# Mutating a minibinder against a PadR domain protein

The target is the transcription regulator PadR N-terminal domain-containing protein.

Target sequence: MALRRGMLEPVVLATVEHHQRYAGEIAERLRAAGFPVQDGTLHPLLNRLRREGLVVHEWHESPTGPPRKYLTLSEDGRVQLEQFRAYFHTLASMLDSIGR

Starting binder sequence: SSEEERKAAVKALIEKLYKENVDAIVEGIKVFAEKGGKEGADEAIKIVKDNYKASAKILKKRKTEAANEAIDNLGVMLKLFEILINRAAAKQ

A model of the two together, with the target as the first chain:
């Protein structure tokens, strides 16, 4: 079930768990962590996460250009991220056991 | 319509490729269970990585938002698998 929706959503939610970030910052942090993200994937995904109530947005003024849309994690988004972390830890424990 | 048929075909392709990549992960876990260590981890990762590359090549030809997102989803699956398998190997 989780694999049908993919694992891109939880890693994106993690980037805004503790900090508000705009889309460019989210992409930069994902790529720096080694997660491949193409130009053009992130904006539609972020819009979907907002529509589903997993992130919220706030417009911030920019001294040099148009306002930027900053994203933070909603209550529902935090619940979903915690569920993913629990699943990830379960998988890690299973692999530790199998490798013995 | 023709557009609806095309969208359904892309969706079916994505589902097929997701399943193939999950099957590759299962095969990689079996290899790691048999060999273990860095050698087993590297071999497991190669199996999954090869499937990802083949899937990404196919999906790039579709040039749709759904296909592009699927490429990135599969890439994240590979990266998370690499993290988990390497972590497990390092604890041996």
């Amino acid at each position: 079930m989780a694999l049908r929706r993919g694992m891109l959503e939880p890693v994106v939610l993690a980037t805004v768990e503790h900090h508000q970030r705009y889309a460019g910052e989210i992409a930069e942090r994902l790529r720096a962590a080694g997660f491949p993200v193409q130009d053009g994937t992130l904006h539609p995904l972020l819009n979907r996460l907002r529509r589903e109530g997993l992130v919220v947005h706030e417009w911030h003024e920019s001294p040099t250009g148009p306002p930027r849309k900053y994203l933070t994690l909603s209550e529902d988004g935090r619940v979903q991220l915690e569920q993913f972390r629990a699943y990830f830890h379960t998988l890690a424990s299973m692999l530790d056991s199998i490798g013995r | 319509s023709s557009e609806e048929e095309r969208k359904a075909a892309v969706k079916a392709l994505i589902e097929k490729l997701y399943k193939e990549n999950v099957d590759a992960i299962v095969e990689g876990i079996k290899v790691f269970a048999e060999k273990g260590g860095k050698e087993g981890a590297d071999e497991a990762i190669k199996i999954v990585k090869d499937n990802y590359k083949a899937s990404a090549k196919i999906l790039k030809k579709r040039k749709t938002e759904a296909a592009n997102e699927a490429i990135d989803n599969l890439g994240v699956m590979l990266k998370l698998f690499e993290i988990l398998i390497n972590r497990a190997a390092a604890k041996q």

Every structure and binding outcome here comes from computational prediction, and none from measurement.

## Glu65→Arg and Ala88→Val

Would you keep a binder carrying Glu65→Arg and Ala88→Val, or drop it? Drop it; predicted binding falls far below that of the starting design.

Both positions lie on the binder's third helix, where Glu65 rests against target Pro44 and Ala88 against target Leu95. Arginine reverses a charge, while branched valine suits a helix less well than alanine and may crowd Leu95. The mutant cannot be placed reliably on the target, so either could be responsible.

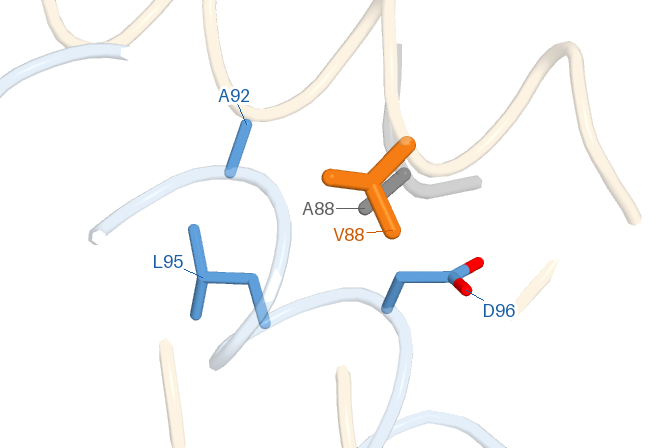
Ala88→Val beside target Ala92, Leu95 and Asp96, with the old side chain gray, the new one orange and target residues blue. In every panel, a dashed line is a polar contact in that particular model; only those that persist from model to model count as bonds in the text.

## Glu65→Val and Leu84→Phe

Relative to the starting design, would Glu65→Val with Leu84→Phe be expected to raise or lower binding? Lower it, most likely, and by a lot.

Binder Leu84 nestles among target Phe88, Leu91, Ala92 and Leu95. Phenylalanine is also hydrophobic, but its rigid ring may not fit there. No dependable complex emerges, and the valine replacing the glutamate beside target Pro44 could share the blame.

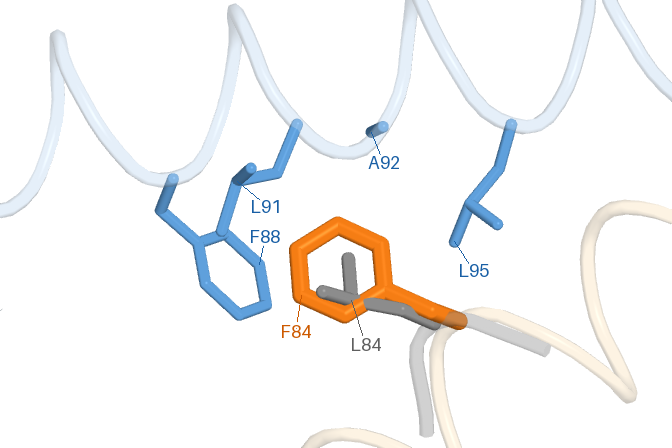
Leu84→Phe with target Phe88, Leu91, Ala92 and Leu95.

## Glu65→Gln and Val76→Tyr

Does Glu65→Gln with Val76→Tyr weaken binding? Yes, the prediction is much weaker.

Binder Val76 occupies a hydrophobic patch formed by target Met7, Leu8, Val11 and Phe35, which a large tyrosine could overfill. Glutamine beside target Pro44 seems the milder change, but the mutations come together and the new contacts are uncertain.

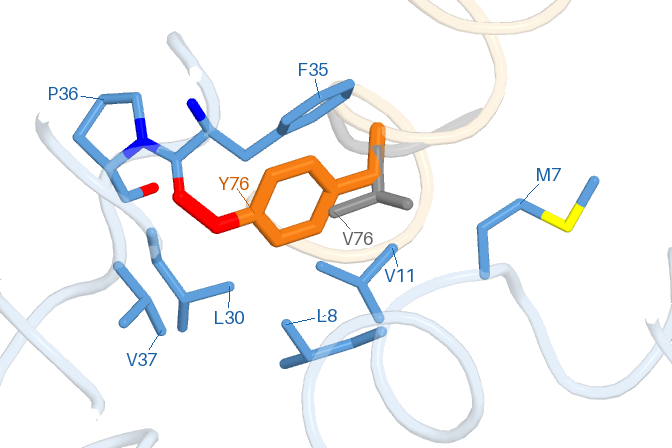
Val76→Tyr among target residues including Met7, Leu8, Val11 and Phe35.

## Asp72→Glu and Leu84→His

What is your verdict on Asp72→Glu with Leu84→His: a help, a hindrance, or neither? A severe hindrance to predicted binding.

Binder Asp72 lies against target Val37 and hydrogen-bonds to Thr41 and to both the backbone and side chain of Gln38. Glutamate keeps the charge but may overshoot these partners. Histidine, meanwhile, brings a polar ring to the greasy surface around target Phe88 and Leu91. With no trustworthy bound structure, both explanations remain inferences.

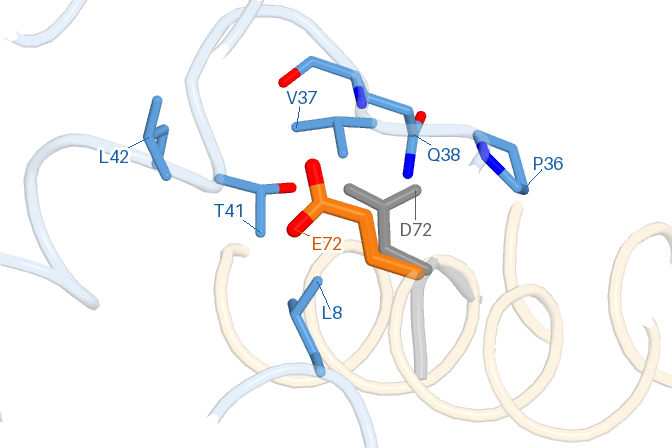
Asp72→Glu, overlaid on the earlier design's pose, near target Val37, Gln38 and Thr41.

## Asp72→Ser and Lys79→Phe

Is it true, as a colleague thinks, that Asp72→Ser with Lys79→Phe binds more poorly than the starting design? Yes, it is predicted to bind far more poorly.

Serine is uncharged and may be too short for the hydrogen bonds to target Gln38 and Thr41. Phenylalanine replaces a flexible lysine lying along target Gly34 and Phe35. Aromatic stacking might sound attractive there, but this binder finds no convincing position on the target.

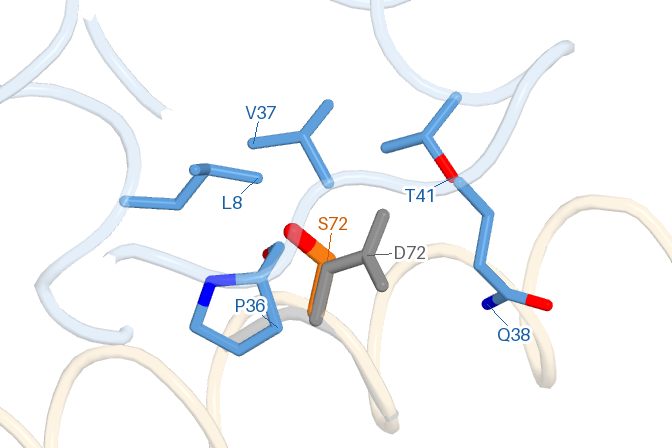
Asp72→Ser, overlaid on the earlier design's pose, near target Val37, Gln38 and Thr41.

## Val22→Glu and Met77→Asp

Is the design with Val22→Glu and Met77→Asp worse at binding than the starting one? No, it is predicted to be far better, and both mutations carry forward.

Binder Met77 simply leans on target Met7. Asp77 touches Gly6 as well and hydrogen-bonds to the Met7 backbone, suggesting that this target loop offers an amide for a short carboxylate to hold. On the binder's first helix, Glu22 keeps valine's contact with target Leu3, and Ile25 joins it. The new hydrogen bond is a plausible cause, though neither mutation is tested alone.

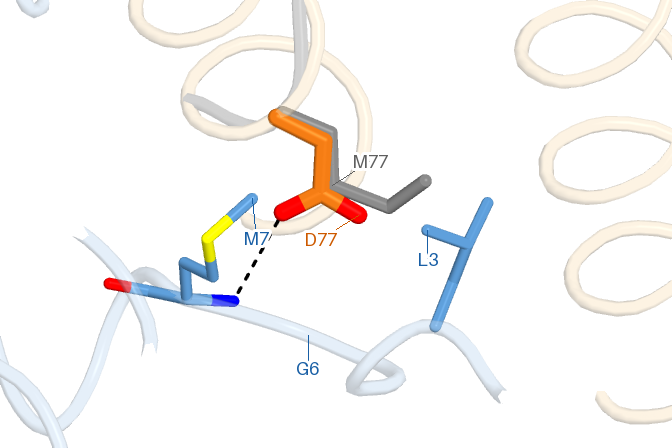
Met77→Asp with target Leu3, Gly6 and Met7.

## Glu22→Leu and Gln92→Thr

Would you keep Glu22→Leu with Gln92→Thr, or drop the pair? Drop it; predicted binding suffers relative to the best design so far.

Although hydrophobic, Leu22 does not maintain glutamate's contact with target Leu3, and binder Ile25 loses that contact too. At the binder's tip, Gln92 hydrogen-bonds to the backbone of target Gly99, which the shorter threonine only grazes. A new hydrogen bond from binder Asn73 to the target Arg5 backbone apparently fails to compensate.

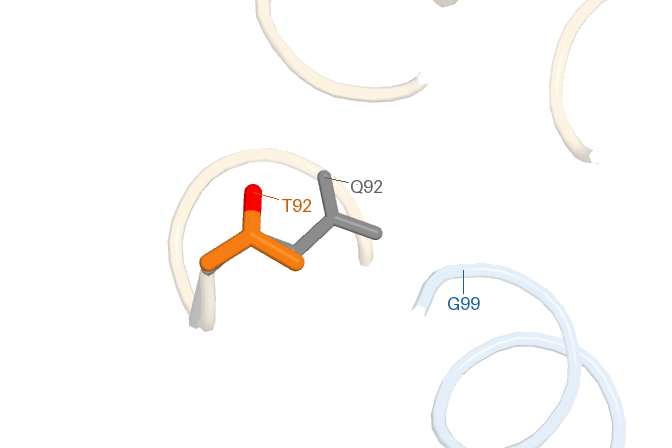
Gln92→Thr beside target Gly99.

## Phe32→Met and Asp72→Glu

Should we expect Phe32→Met with Asp72→Glu to raise or lower binding? Lower it sharply, according to the prediction.

Methionine removes a first-helix ring that meets target Gly99, and glutamate again lengthens the side chain facing target Gln38 and Thr41. The complex becomes uncertain, as with the earlier replacements of Asp72. That pattern suggests aspartate's exact reach matters, although another mutation accompanies it each time.

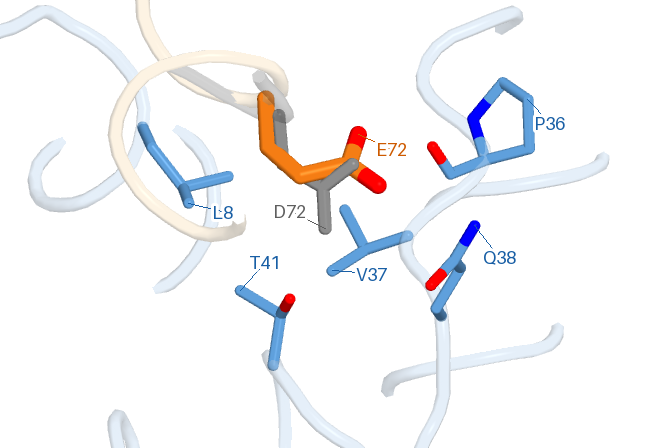
Asp72→Glu with target Leu8, Pro36, Val37, Gln38 and Thr41.

## Glu22→Phe, Glu69→Arg, Asp77→Leu and Lys91→Leu

Do Glu22→Phe, Glu69→Arg, Asp77→Leu and Lys91→Leu together weaken binding? Yes, computed binding drops steeply.

Binder Glu69 forms a salt bridge with target Arg48, which an arginine would probably repel. Leucines can reproduce neither Asp77's hydrogen bond to target Met7 nor Lys91's salt bridge to target Asp96, and phenylalanine adds bulk by target Leu3. No reliable arrangement remains to show which change matters most.

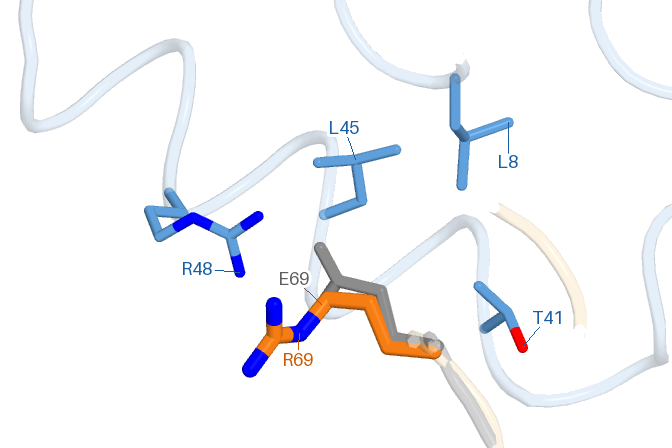
Glu69→Arg, overlaid on the earlier design's pose, near target Thr41, Leu45 and Arg48.

## Tyr18→His, Glu69→Phe, Ile85→Pro and Arg87→Ala

Are Tyr18→His, Glu69→Phe, Ile85→Pro and Arg87→Ala a help, a hindrance, or neither? A major hindrance to modelled binding.

The binder gives up the charges that pair Glu69 with target Arg48 and Arg87 with target Asp96, and shrinks the ring beside target Arg5. Proline replaces an isoleucine touching target Leu95 and may kink the third helix. Any of these could explain why the design has no clear way to dock.

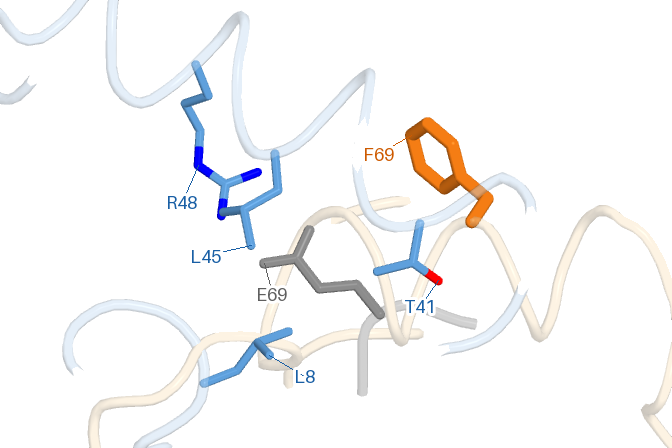
Glu69→Phe, overlaid on the earlier design's pose, near target Thr41, Leu45 and Arg48.

## Lys60→Glu and Ile85→Tyr

A colleague thinks Lys60→Glu with Ile85→Tyr binds more poorly than the best design so far; do you agree? It is predicted to bind more strongly, so both mutations stay.

Tyr85 keeps isoleucine's contact with target Leu95. Binder Phe32 now reaches Leu95 in place of Ile29, and binder Phe81 meets target Met7, so the larger ring may rearrange the hydrophobic face favorably. The gain comes despite binder Glu69 approaching the like-charged target Glu9. Position 60, on the second helix, has no lasting target contact before or after, but could contribute indirectly.

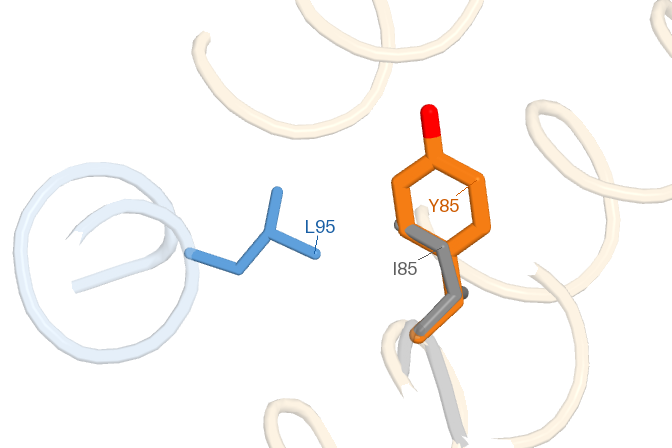
Ile85→Tyr beside target Leu95.

## Gly37→Asn and Arg87→Asn

Is the design with Gly37→Asn and Arg87→Asn worse at binding than the best design so far? Yes, far worse in the prediction.

Short, neutral asparagine cannot replace Arg87's salt bridge to target Asp96. Binder Gly37 sits in a loop without a regular target partner, where its flexibility may help the chain turn. The bound structure is too uncertain to separate a lost charge pair from a strained fold.

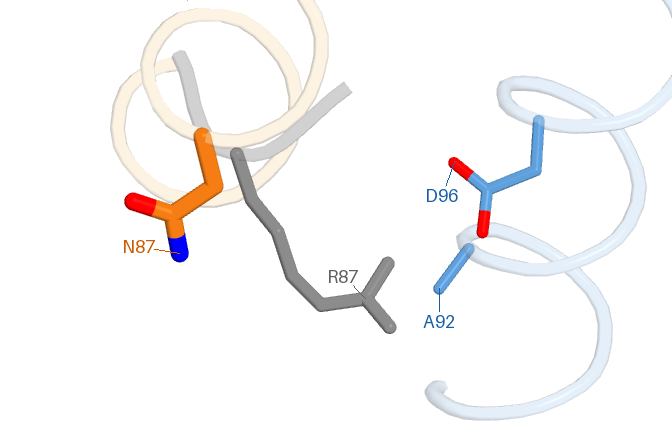
Arg87→Asn with target Ala92 and Asp96.

## Arg6→Glu, Tyr18→His, Asn68→Asp and Tyr85→Ile

Would you keep or drop Arg6→Glu, Tyr18→His, Asn68→Asp and Tyr85→Ile? Drop them; predicted binding declines.

Where binder Tyr18 rests on target Arg5, histidine only brushes Arg4 and Gly6, and a salt bridge from binder Glu22 to Arg5 disappears. Ile85 still meets target Leu95, but binder Phe32 leaves that residue and binder Ile29 returns to it from target Met94. Either lost tyrosine could therefore matter. Binder position 68 retains its backbone hydrogen bond to target Gln38, while position 6 stays off the interface.

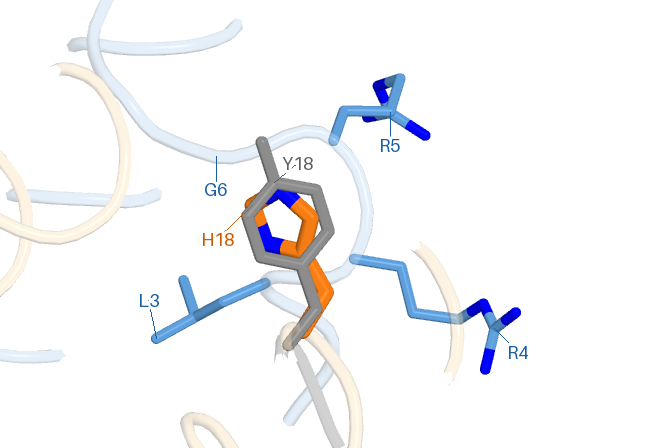
Tyr18→His with target Leu3, Arg4, Arg5 and Gly6.

## Ile25→Thr and Leu80→Asn

Would Ile25→Thr with Leu80→Asn be expected to raise or lower binding? Lower it greatly, most likely.

Binder Leu80 sits against target Met7, Phe35 and Phe88, and binder Ile25 against target Leu3. Both replacements are more polar, and burying a polar group without a hydrogen-bond partner is costly. That may be why no credible complex appears.

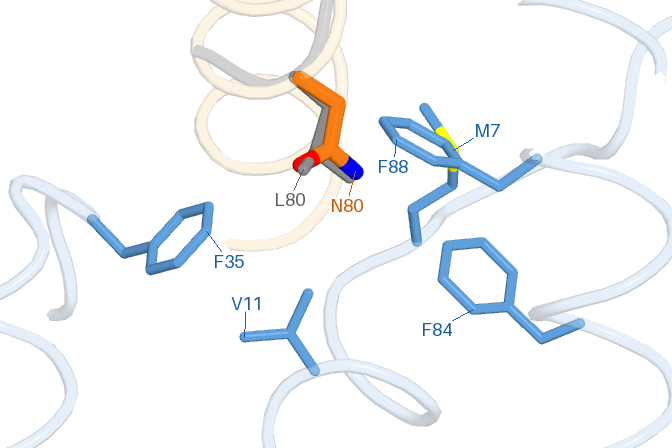
Leu80→Asn, overlaid on the earlier design's pose, near target Met7, Phe35 and Phe88.

## Asn51→Ser, Ile58→Glu, Arg62→Glu and Asn68→Asp

Do Asn51→Ser, Ile58→Glu, Arg62→Glu and Asn68→Asp weaken binding? No, they strengthen predicted binding, and all four carry forward.

The contacts do not explain this. Binder positions 51, 58 and 62 lie on the second helix without steadily engaging the target, and Asp68 makes the same backbone hydrogen bond to target Gln38 as asparagine. Added negative charge might suit the target's arginines, or the binder's own fold might benefit.

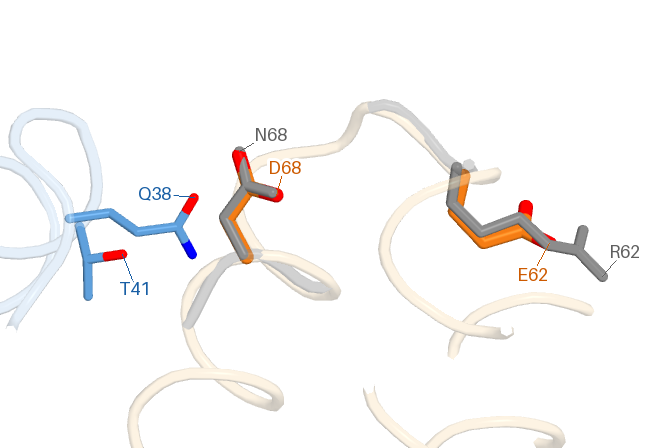
Asn68→Asp and Arg62→Glu, shown with target Gln38 and Thr41.

## Glu22→Met, Glu65→Arg, Asp68→Pro and Arg87→Tyr

How would you judge Glu22→Met, Glu65→Arg, Asp68→Pro and Arg87→Tyr: help, hindrance, or neither? A large hindrance to computed binding.

Met22 preserves the contact with target Leu3, but Arg65 trades target Pro44 for a faint touch on Gly40. Proline, which lacks an amide hydrogen, loses the backbone bond to target Gln38. Tyr87 meets target Ala92 instead of pairing with Asp96, and binder Lys91 loses its bridge to Asp96 too. With binder Val76 also leaving target Val11, the damage seems spread along the third helix.

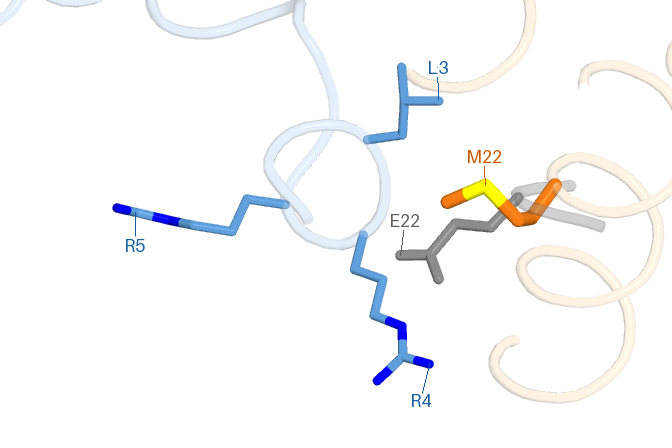
Glu22→Met with target Leu3, Arg4 and Arg5.

## Glu15→Arg and Ile25→Tyr

Is it true, as a colleague suspects, that Glu15→Arg with Ile25→Tyr binds more poorly? No, predicted binding is comparable, and the best design so far stays unchanged.

Arg15 loses glutamate's glancing contact with target Arg5, and Tyr25 leaves target Leu3 to skim Arg4. Binder Tyr18 shifts from Arg5 to Arg4, binder Asp77 gains a salt bridge to Arg4, and binder Ile29 reaches target Ile98. The gains and losses appear to cancel.

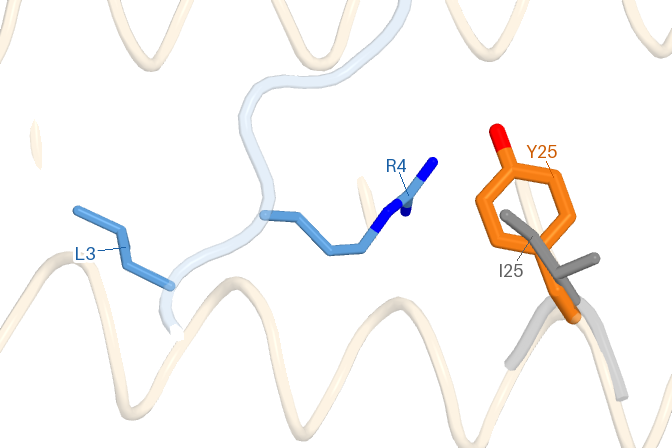
Ile25→Tyr with target Leu3 and Arg4.

## Phe32→Tyr and Leu80→Tyr

Is the design with Phe32→Tyr and Leu80→Tyr worse at binding than the best design so far? Yes, it is predicted to be much worse.

Tyr32 loses phenylalanine's hold on target Leu95 and Gly99. Tyr80 keeps target Met7 and Phe35 but exchanges Phe88 for Val11. Further along, binder Glu69 leaves target Thr41, and hydrogen bonds vanish between binder Asp72 and target Gln38 and between binder Asn73 and target Met7. The extra bulk may lever the helix out of position.

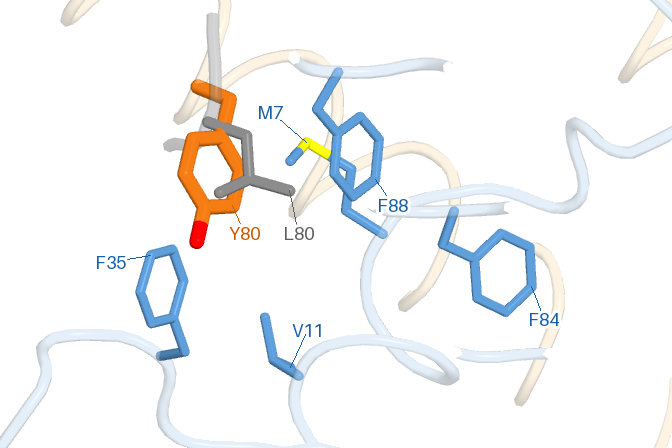
Leu80→Tyr among target Met7, Val11, Phe35, Phe84 and Phe88.

## Ala70→Ser and Asp77→Met

Would you keep Ala70→Ser with Asp77→Met, or drop it? Drop it; modelled binding weakens.

Methionine touches target Leu3 and Met7 but loses aspartate's hydrogen bond to the Met7 backbone. Binder Phe81 also leaves Met7, and binder Tyr18 moves from target Arg5 to Leu3 and Arg4. Neither residue at position 70 consistently meets the target, so losing Asp77 is the likelier cause.

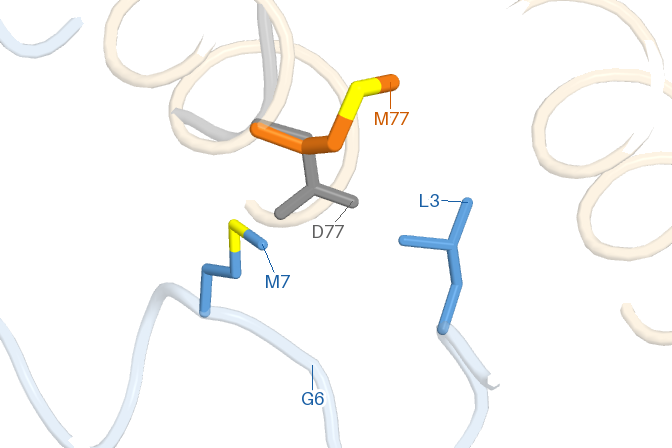
Asp77→Met with target Leu3, Gly6 and Met7.

## The resulting design and what the target wants

The best design overall carries Val22→Glu, Asn51→Ser, Ile58→Glu, Lys60→Glu, Arg62→Glu, Asn68→Asp, Met77→Asp and Ile85→Tyr. Its interface is confidently modelled, and its predicted binding is far better than at the start.

Final sequence: SSEEERKAAVKALIEKLYKENEDAIVEGIKVFAEKGGKEGADEAIKIVKDSYKASAKELEKEKTEAADEAIDNLGVDLKLFEILYNRAAAKQ

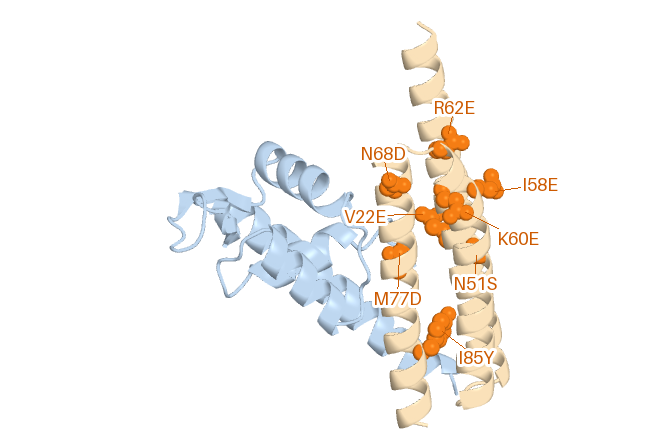
The whole final complex, with the target pale blue, the binder pale orange and side chains that differ from the start as orange spheres.

The predictions favor a binder whose third helix carries most of the interface. Its hydrophobic side chains are modest in size: Val76 and Leu80 against target Met7 and Phe35, Leu84 against target Phe88 and Leu91, and Ala88 against target Leu95. Aromatic rings fit at binder Phe81 and Tyr85, and at Tyr18 and Phe32 on the first helix, where Glu22 and Ile25 also cover target Leu3.

They also favor short polar side chains facing the target's loops: Asp72 for target Gln38 and nearby Thr41, and Asn73 and Asp77 for the backbone around target Met7. Complementary charges flank these, with binder Glu69 opposite target Arg48 and binder Arg87 and Lys91 opposite target Asp96.

Because the mutations come in groups, lessons about single positions remain inferences. Taken together, the predictions argue against bulky or polar replacements at binder positions 76, 80 and 84, changing the reach of Asp72, removing Asp77 or the flanking salt bridges, and putting proline in the third helix.